# Mutating a minibinder against a bacterial SH3 domain-containing protein

The target is an SH3 domain-containing protein from Pseudomonadota.

Target sequence: MSLGEYLVTEPHVSEFPNPMQLEIGDRVRVVEKSQGPDWPNWYLCSVEGQASGYVPGQILDHGADGLATIRERYTNRELTVDAGEILNGIRKLNGWLWARRVSDGLTGWVPLSVVKESAGG

Starting binder: MLTKKEKKKERQKKAIKQLKAHKERVANKILKGLMDGEFSNELVYNLLKALFIHYRRQMKSILKQQ

This is the structural model for those sequences.
């Protein structure tokens, strides 16, 4: 199910060339909860054998001693996009859009702040 | 007496100071984990890299606000 078409209004550059890939039941260490209004409910997590990164709180099942269990499959992969590109939105979460780029079919996160719904939507 | 523009600049300055203080506390916590033998060098590098990228994005967001 698609959220509709989005137009990229300013560029975004992915800074995570080796993104996390988390599966249901994975254990992660929670190091920081992001502060401030622009990144609500994001947590800095470390994972053995993978890069560290930010994880949405909705998929964390917090346990003892700063550990949490992952409740759903997740990647923090981002798309590098230029203004004028077209995306099909799949899911919004915590100020970010999980989307498919129309030009090549690749999926990844982009900030909602760099896109807008197309004029037809 | 502060104007509306000066009040906005003061809120921005306060937000920047708070962001820097928070990120510094987290970085020090990560480094303490290294010094205490809890975290490996590689883990610390990965955590600090992610923390710094997020810091830059948060700083850009603050500087964009009215």
């Amino acid at each position: 199910m698609s959220l509709g078409e989005y137009l990229v209004t300013e560029p975004h550059v992915s800074e995570f060339p080796n993104p996390m890939q988390l599966e249901i039941g994975d254990r992660v260490r929670v190091v920081e909860k992001s502060q401030g209004p622009d990144w609500p409910n994001w947590y800095l997590c470390s994972v053995e054998g993978q890069a560290s990164g930010y994880v949405p709180g909705q998929i964390l099942d917090h346990g003892a001693d700063g550990l949490a269990t992952i409740r759903e499959r997740y990647t923090n992969r981002e798309l590098t996009v230029d203004a004028g590109e077209i995306l099909n939105g799949i899911r919004k979460l915590n100020g970010w859009l999980w989307a498919r780029r129309v030009s090549d079919g690749l999926t990844g996160w982009v900030p909602l702040s760099v896109v807008k719904e197309s004029a037809g939507g | 007496m502060l104007t509306k523009k000066e009040k906005k600049k003061e809120r921005q300055k306060k937000a920047i100071k708070q962001l820097k203080a928070h990120k510094e506390r987290v970085a020090n916590k990560i480094l303490k984990g290294l010094m205490d033998g809890e975290f490996s060098n590689e883990l610390v590098y990965n955590l600090l890299k992610a923390l710094f990228i997020h810091y830059r994005r948060q700083m850009k967001s603050i500087l964009k606000q009215q």

All structures and binding outcomes here are computed predictions, with no experimental measurements behind them.

## Round 1: K23L, E38I, L43F

In the starting binder, our first template, Lys23 (helix 1) and Glu38 (the connecting loop) formed salt bridges with target Glu32 and Arg29, respectively. Leu43 (helix 2) rested against target Ser46.

Together, these mutations were predicted to strongly disfavor complex formation. Leu23 and Ile38 found no lasting partners, while Phe43 stayed on Ser46. Binder Lys29 took over the bridge to Glu32, and binder His22 lost its hydrogen bond there. Trading charges for greasy side chains may have suited this polar surface poorly.

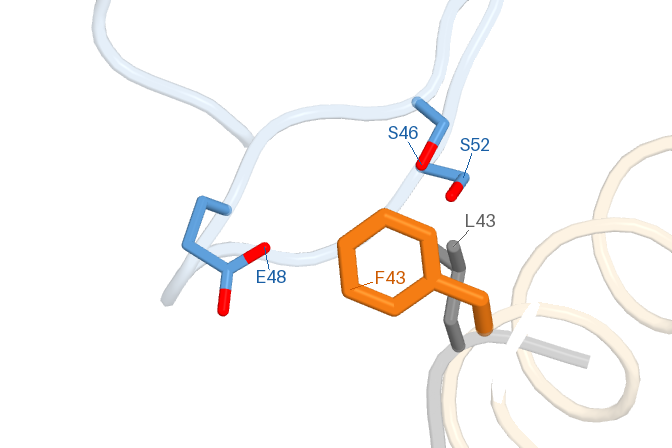
L43F beside target Ser46, Glu48 and Ser52, with the old side chain gray, the new one orange and target residues blue. These views use one predicted model apiece and draw its polar contacts as dashes; the text goes by what most predictions agree on, which may be fewer bonds.

## Round 2: K29P, I30L

Let's talk about helix 1, where binder Lys29 grazed target Val31 and Ile30 packed against it.

The pair badly hurt predicted binding, and no reliable complex emerged. Proline lacks the backbone NH that a helix needs, making it the likelier culprit, though I30L was never tested alone.

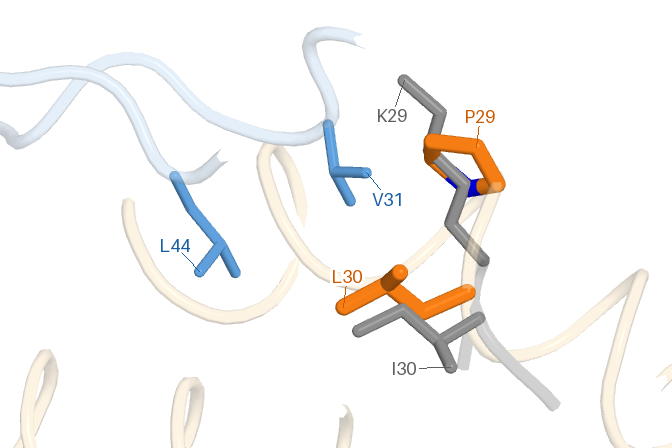
K29P and I30L near target Val31 and Leu44, overlaid on the template's pose.

## Round 3: K23R, V26L

Binder Lys23 and Val26 both met target Glu32, through a salt bridge and packing, respectively.

The computed result: binding deteriorated sharply versus the template. Leu26 still touched Glu32, but Arg23 did not, and Lys29 supplied the bridge instead. The binder also lost His22's hydrogen bond to Glu32, Ile30's contact with target Val31 and Leu47's with target Ser46. The larger leucine may have nudged the helices out of place.

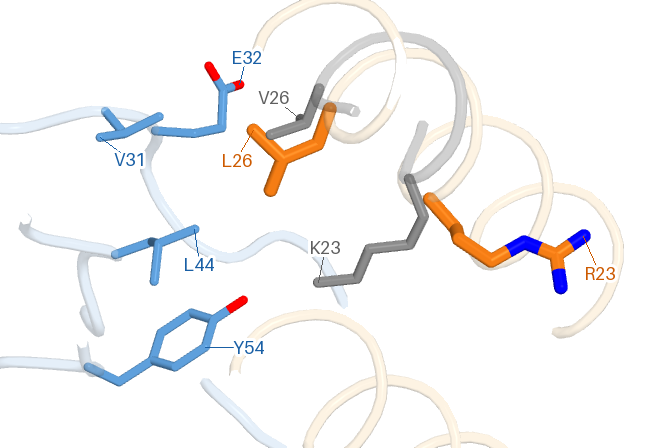
V26L and K23R near target Val31, Glu32, Leu44 and Tyr54.

## Round 4: V26N, R56H

Binder Val26 leaned on target Glu32, while Arg56 in helix 2 paired with target Glu15.

With these mutations, the binder appeared in the model to bind far less tightly, and its placement was uncertain. Histidine is shorter than arginine and mostly neutral, so it probably could not maintain the salt bridge. Asparagine is also a poor helix former.

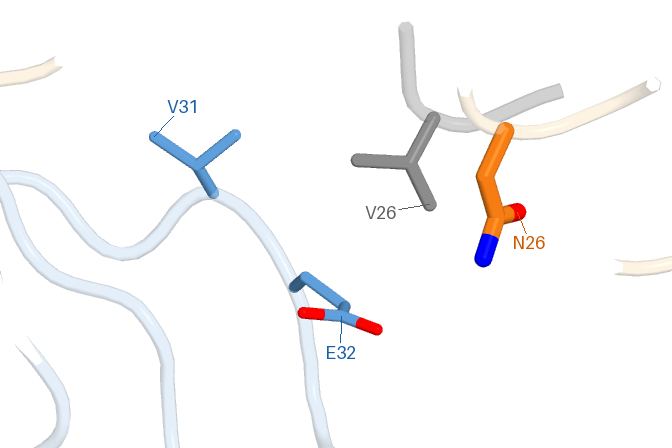
V26N near target Val31 and Glu32, overlaid on the template's pose.

## Round 5: L43P, N46S

On helix 2, binder Leu43 sat against target Ser46, and Asn46 brushed target Gln50, Ala51 and Ser52.

Bottom line: much poorer predicted binding, with no trustworthy pose. Proline may have distorted the start of the helix, although serine's contribution could not be separated out.

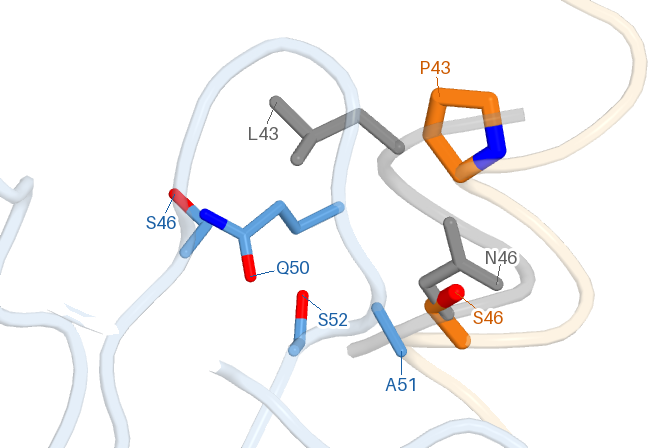
N46S and L43P near target Ser46, Gln50, Ala51 and Ser52, overlaid on the template's pose.

## Round 6: V26T, L43E

Binder Val26 and Leu43 made only packing contacts, with target Glu32 and Ser46, respectively.

After these mutations, the binder showed a predicted gain in affinity and became the new template. Thr26 stayed against Glu32, and Glu43 hydrogen-bonded to Ser46. Binder His22 traded its hydrogen bond with Glu32 for one to the backbone of target Lys33, and also settled against target Ser34. Lys29 replaced Lys23 as Glu32's salt-bridge partner, while Ile30 lost its packing on target Val31.

Threonine keeps valine's shape while adding polarity, and glutamate can accept a hydrogen bond from serine. Either could have helped. The lysine swap alone was an unlikely explanation, since it also occurred in rounds 1 and 3.

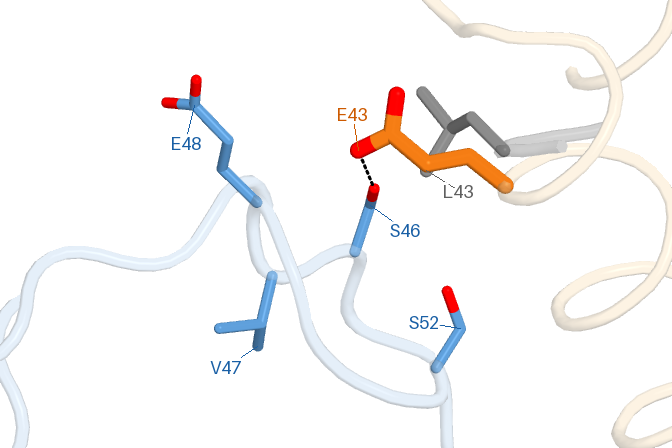
L43E beside target Ser46, Val47, Glu48 and Ser52.

## Round 7: L19Q, T26L

In helix 1, binder Leu19 skimmed target Gln35, and Thr26 lay against target Glu32.

This combination likely disfavored complex formation heavily, and the model gave no dependable pose. As in round 3, leucine at 26 accompanied a large loss, suggesting a preference for something compact, though both rounds included another mutation.

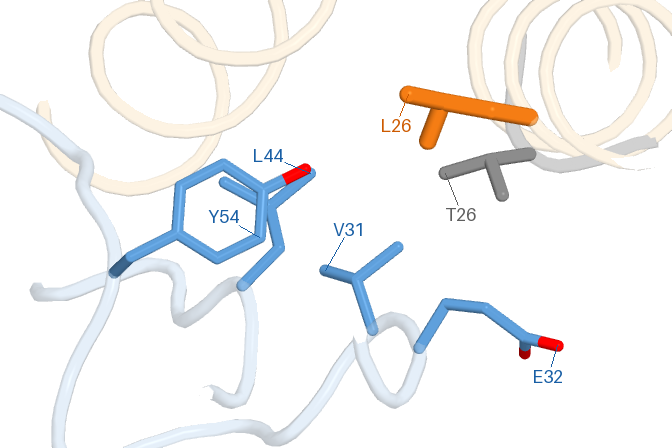
T26L near target Val31, Glu32, Leu44 and Tyr54, overlaid on the template's pose.

## Round 8: H22Y, E43Y, Q65H

Take binder His22 first: it nestled against target Glu32, Ser34 and Gln35 and bonded to Lys33's backbone. Binder Glu43 hydrogen-bonded to target Ser46, and Gln65, near the C-terminus, grazed target Asp38.

The trio hurt predicted binding severely. Tyr22 packed along target residues 32–35 and bonded to target Tyr54 instead of the backbone. Tyr43 lost the hydrogen bond to Ser46, and His65 remained marginal. Binder Asn46 came off target Ala51 and Ser52, and Arg57 came off target Trp39. The bulky rings may have shifted helix 2.

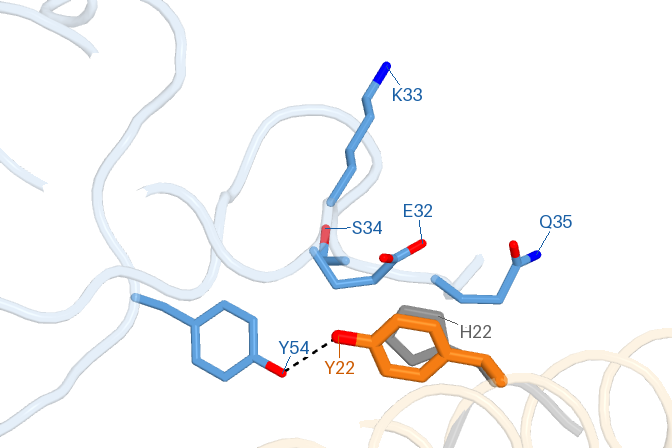
H22Y among target Glu32, Lys33, Ser34, Gln35 and Tyr54.

## Round 9: L19W, R57F

Binder Leu19 only brushed target Gln35, whereas Arg57 in helix 2 bridged target Glu15 and Glu78 and lay against Trp39.

The prediction: binding fell far below the template's. Trp19 made no stable contact. Phe57 packed against target Trp39, Trp96 and Pro111, but this apparently could not replace the salt bridges. Arginine suits such a site because it can both stack on a ring and pair with acids.

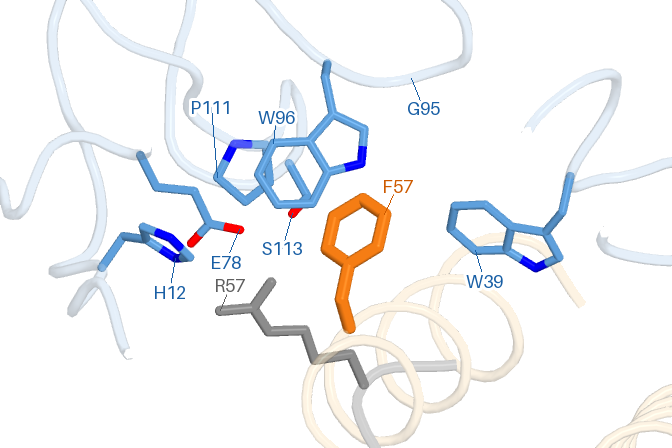
R57F with target His12, Trp39, Glu78, Trp96 and Pro111.

## Round 10: R56F, R57Y, Q58K

Binder Arg56 and Arg57 shared target Glu15, with Arg57 also reaching Glu78 and Trp39. Binder Gln58 rested on target Gly36 and Trp39.

With all three replaced, the binder was expected to bind much more weakly, and it had no well-defined pose. Removing both arginines probably left the acidic patch without partners, and a lysine one position along was apparently no substitute.

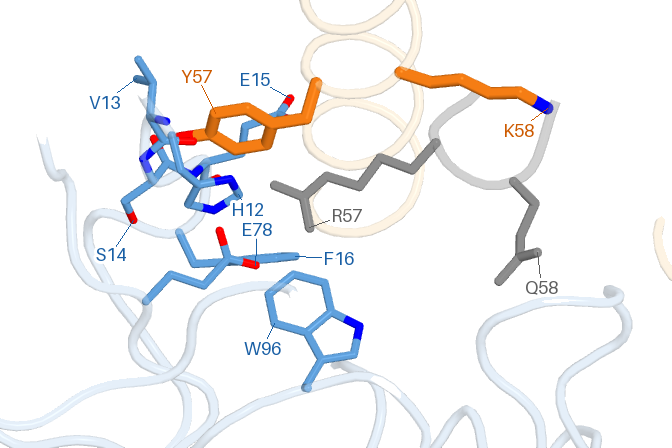
R57Y and Q58K near target Glu15, Phe16, Glu78 and Trp96, overlaid on the template's pose.

## Round 11: Q18L, H22K

Binder Gln18 made glancing contact with target Gln35. One helical turn away, His22 fitted against target residues 32–35, including its backbone hydrogen bond.

The upshot was far poorer computed binding, with no credible placement. Lysine might seem a natural partner for target Glu32, but its flexible chain may not reproduce the fit of histidine's compact ring. Q18L could also have contributed.

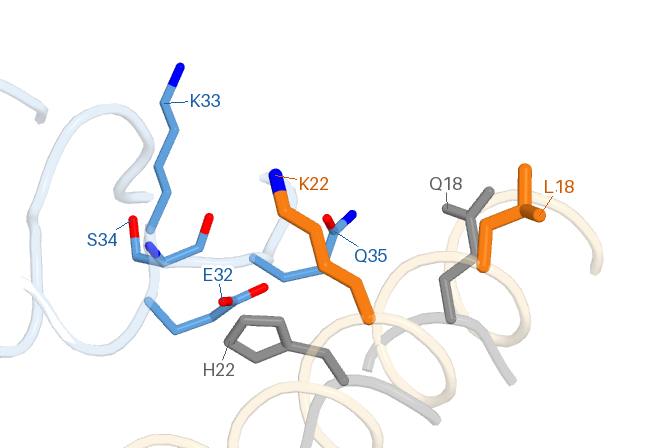
H22K and Q18L near target Glu32, Lys33, Ser34 and Gln35, overlaid on the template's pose.

## Round 12: N46M, L47F

In helix 2, binder Asn46 touched target Ala51 and Ser52, while Leu47 sat among target Val31, Leu44, Ser46 and Ser52.

After this pair, the binder showed a large predicted loss in affinity. Met46 kept only Ala51, while Phe47 retained leucine's partners and added target Cys45. Those contacts did not readily explain the loss, though the patch may be too shallow for a phenyl ring.

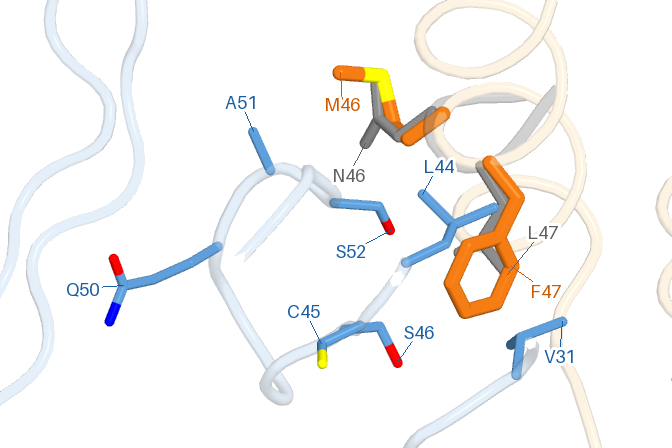
L47F and N46M near target Val31, Leu44, Cys45, Ser46, Ala51 and Ser52.

## Round 13: Q58L, S61K

Late in helix 2, binder Gln58 lay against target Gly36 and Trp39, and Ser61 hydrogen-bonded to target Asp38.

These mutations likely made complex formation much less favorable. Neither new side chain held on to the target, even though lysine could in principle pair with Asp38. On helix 1, His22 lost its contacts with target Lys33 and Ser34, and Lys29 its bridge to target Glu32. Such distant losses suggested that the whole binder had shifted.

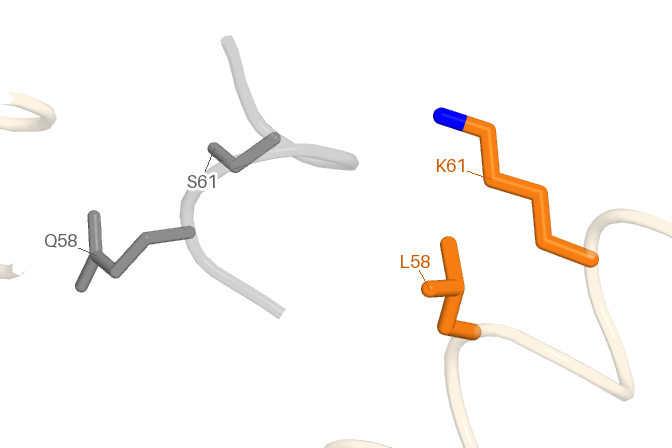
Q58L and S61K, with the old binder overlaid on the new pose and no target residue near enough to draw.

## Round 14: H22S, K29Q, S61Y

Consider three polar contacts: binder His22 bonded to the backbone of target Lys33, Ser61 bonded to target Asp38, and Lys29 engaged both target Glu32 and Val31's backbone.

Replacing them together greatly harmed predicted binding and left the pose unresolved. Ser22 probably lacked reach, Gln29 lacked the charge, and Tyr61 may have been too large, but their effects could not be disentangled.

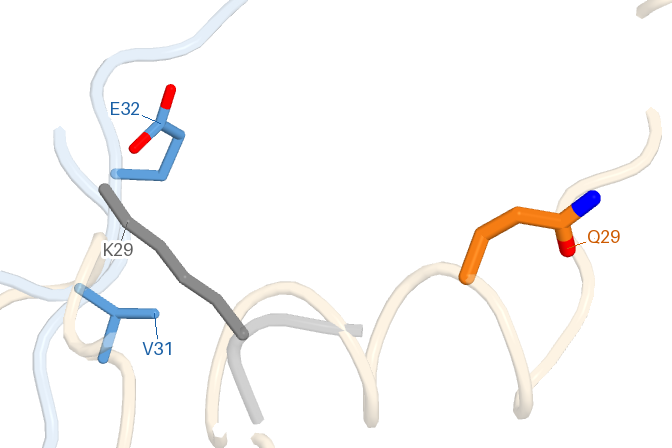
K29Q near target Val31 and Glu32, overlaid on the template's pose.

## Round 15: Q12N, E38K, M59R

Binder Gln12 (helix 1) and Met59 (helix 2) had no persistent target contacts. Glu38, in the loop, packed against target Arg29 and formed a salt bridge with it.

The modelled result: binding improved, and this variant became the template. Asn12 and Arg59 stayed off the target, and binder Asn46 lost contact with target Ala51. Lys38 still packed against Arg29, now putting like charges close together.

The contacts did not explain the gain. Added positive charge may have suited the acidic target overall. The bridge to Arg29 appeared dispensable, so its loss alone probably did not account for round 1.

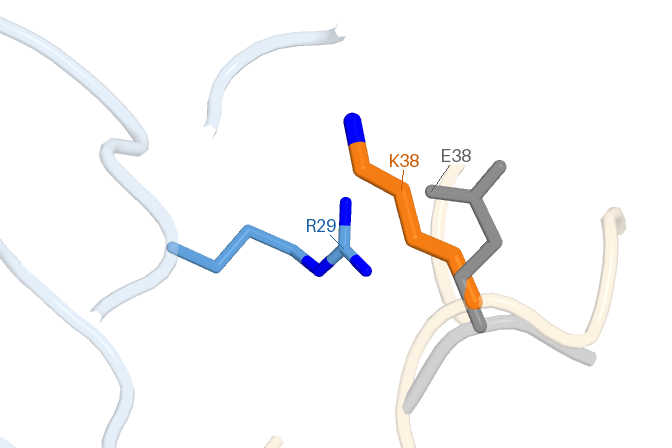
E38K beside target Arg29.

## Round 16: R56K, Q65K

Binder Arg56 paired with target Glu15, while Gln65 lightly touched target Pro37 and Asp38.

With these mutations, the binder appeared in the model to bind about as tightly, and the template was kept. Lys56 preserved the bridge to Glu15, suggesting that charge mattered there. Lys65 added a bridge to Asp38 without net benefit, perhaps because a salt bridge at a mobile, exposed terminus is worth little.

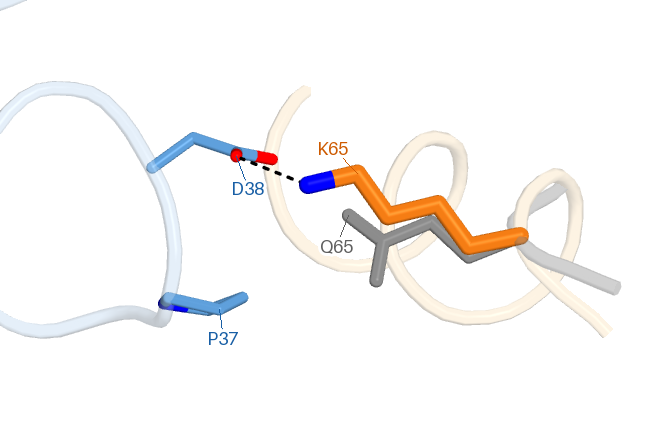
Q65K beside target Pro37 and Asp38.

## Round 17: K8R, E42D, Q65K

Neither binder Lys8 (helix 1) nor Glu42 (helix 2) contacted the target consistently, and Gln65 again skimmed target Pro37 and Asp38.

The verdict was much poorer predicted binding, with no convincing complex. The template's contacts offered no explanation. Since Q65K had been tolerated in round 16, suspicion fell on the other mutations, particularly E42D, because aspartate generally supports helices less well than glutamate.

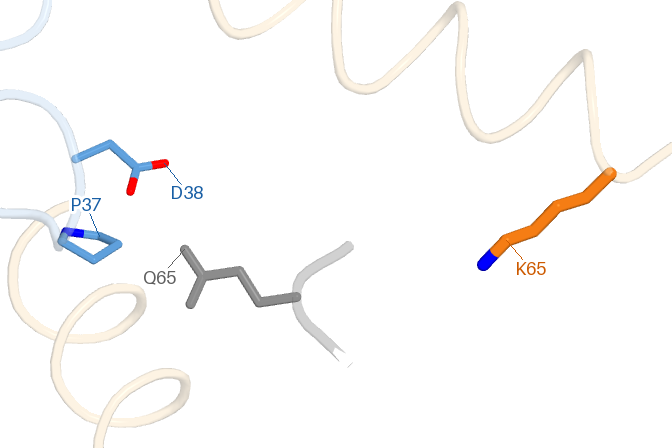
Q65K near target Pro37 and Asp38, overlaid on the template's pose.

## The resulting design

The best design came from round 15 and carried Q12N, V26T, E38K, L43E and M59R. Its predicted binding was far better than the starting binder's, with a confidently modelled interface.

Final binder: MLTKKEKKKERNKKAIKQLKAHKERTANKILKGLMDGKFSNEEVYNLLKALFIHYRRQRKSILKQQ

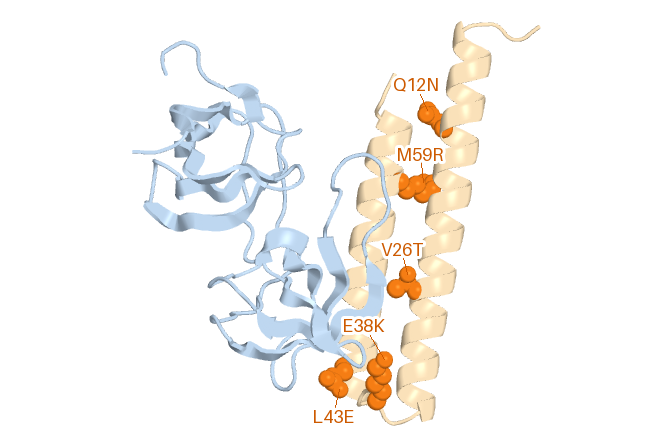
The final complex, with the target pale blue, the binder pale orange and the mutated side chains as orange spheres.

## What this target wants

Every round combined mutations, so preferences at single positions remain inferences.

On binder helix 2, the predictions favor positive charge facing the target's acids: arginine or lysine at 56 for Glu15, and arginine at 57 for Glu15, Glu78 and the Trp39 ring. They also favor Gln58 and a small hydrogen-bonding Ser61 along the target's Gly36–Trp39 loop, a hydrogen-bond acceptor such as Glu43 for target Ser46, and a moderately sized Leu47 against target Val31 and Leu44.

On helix 1, they favor His22 against the target backbone, with a compact Thr26 and a positive Lys29 at target Glu32. Binder Phe39, Ala50, Ile53, His54, Ile62 and Lys64 also lined the final interface but were never varied.

The predictions argue against prolines in the helices, uncharged replacements at 56 or 57, and extra bulk at 22, 26, 43, 47 or 61. They favor preserving the fit of both helices over simply adding contacts.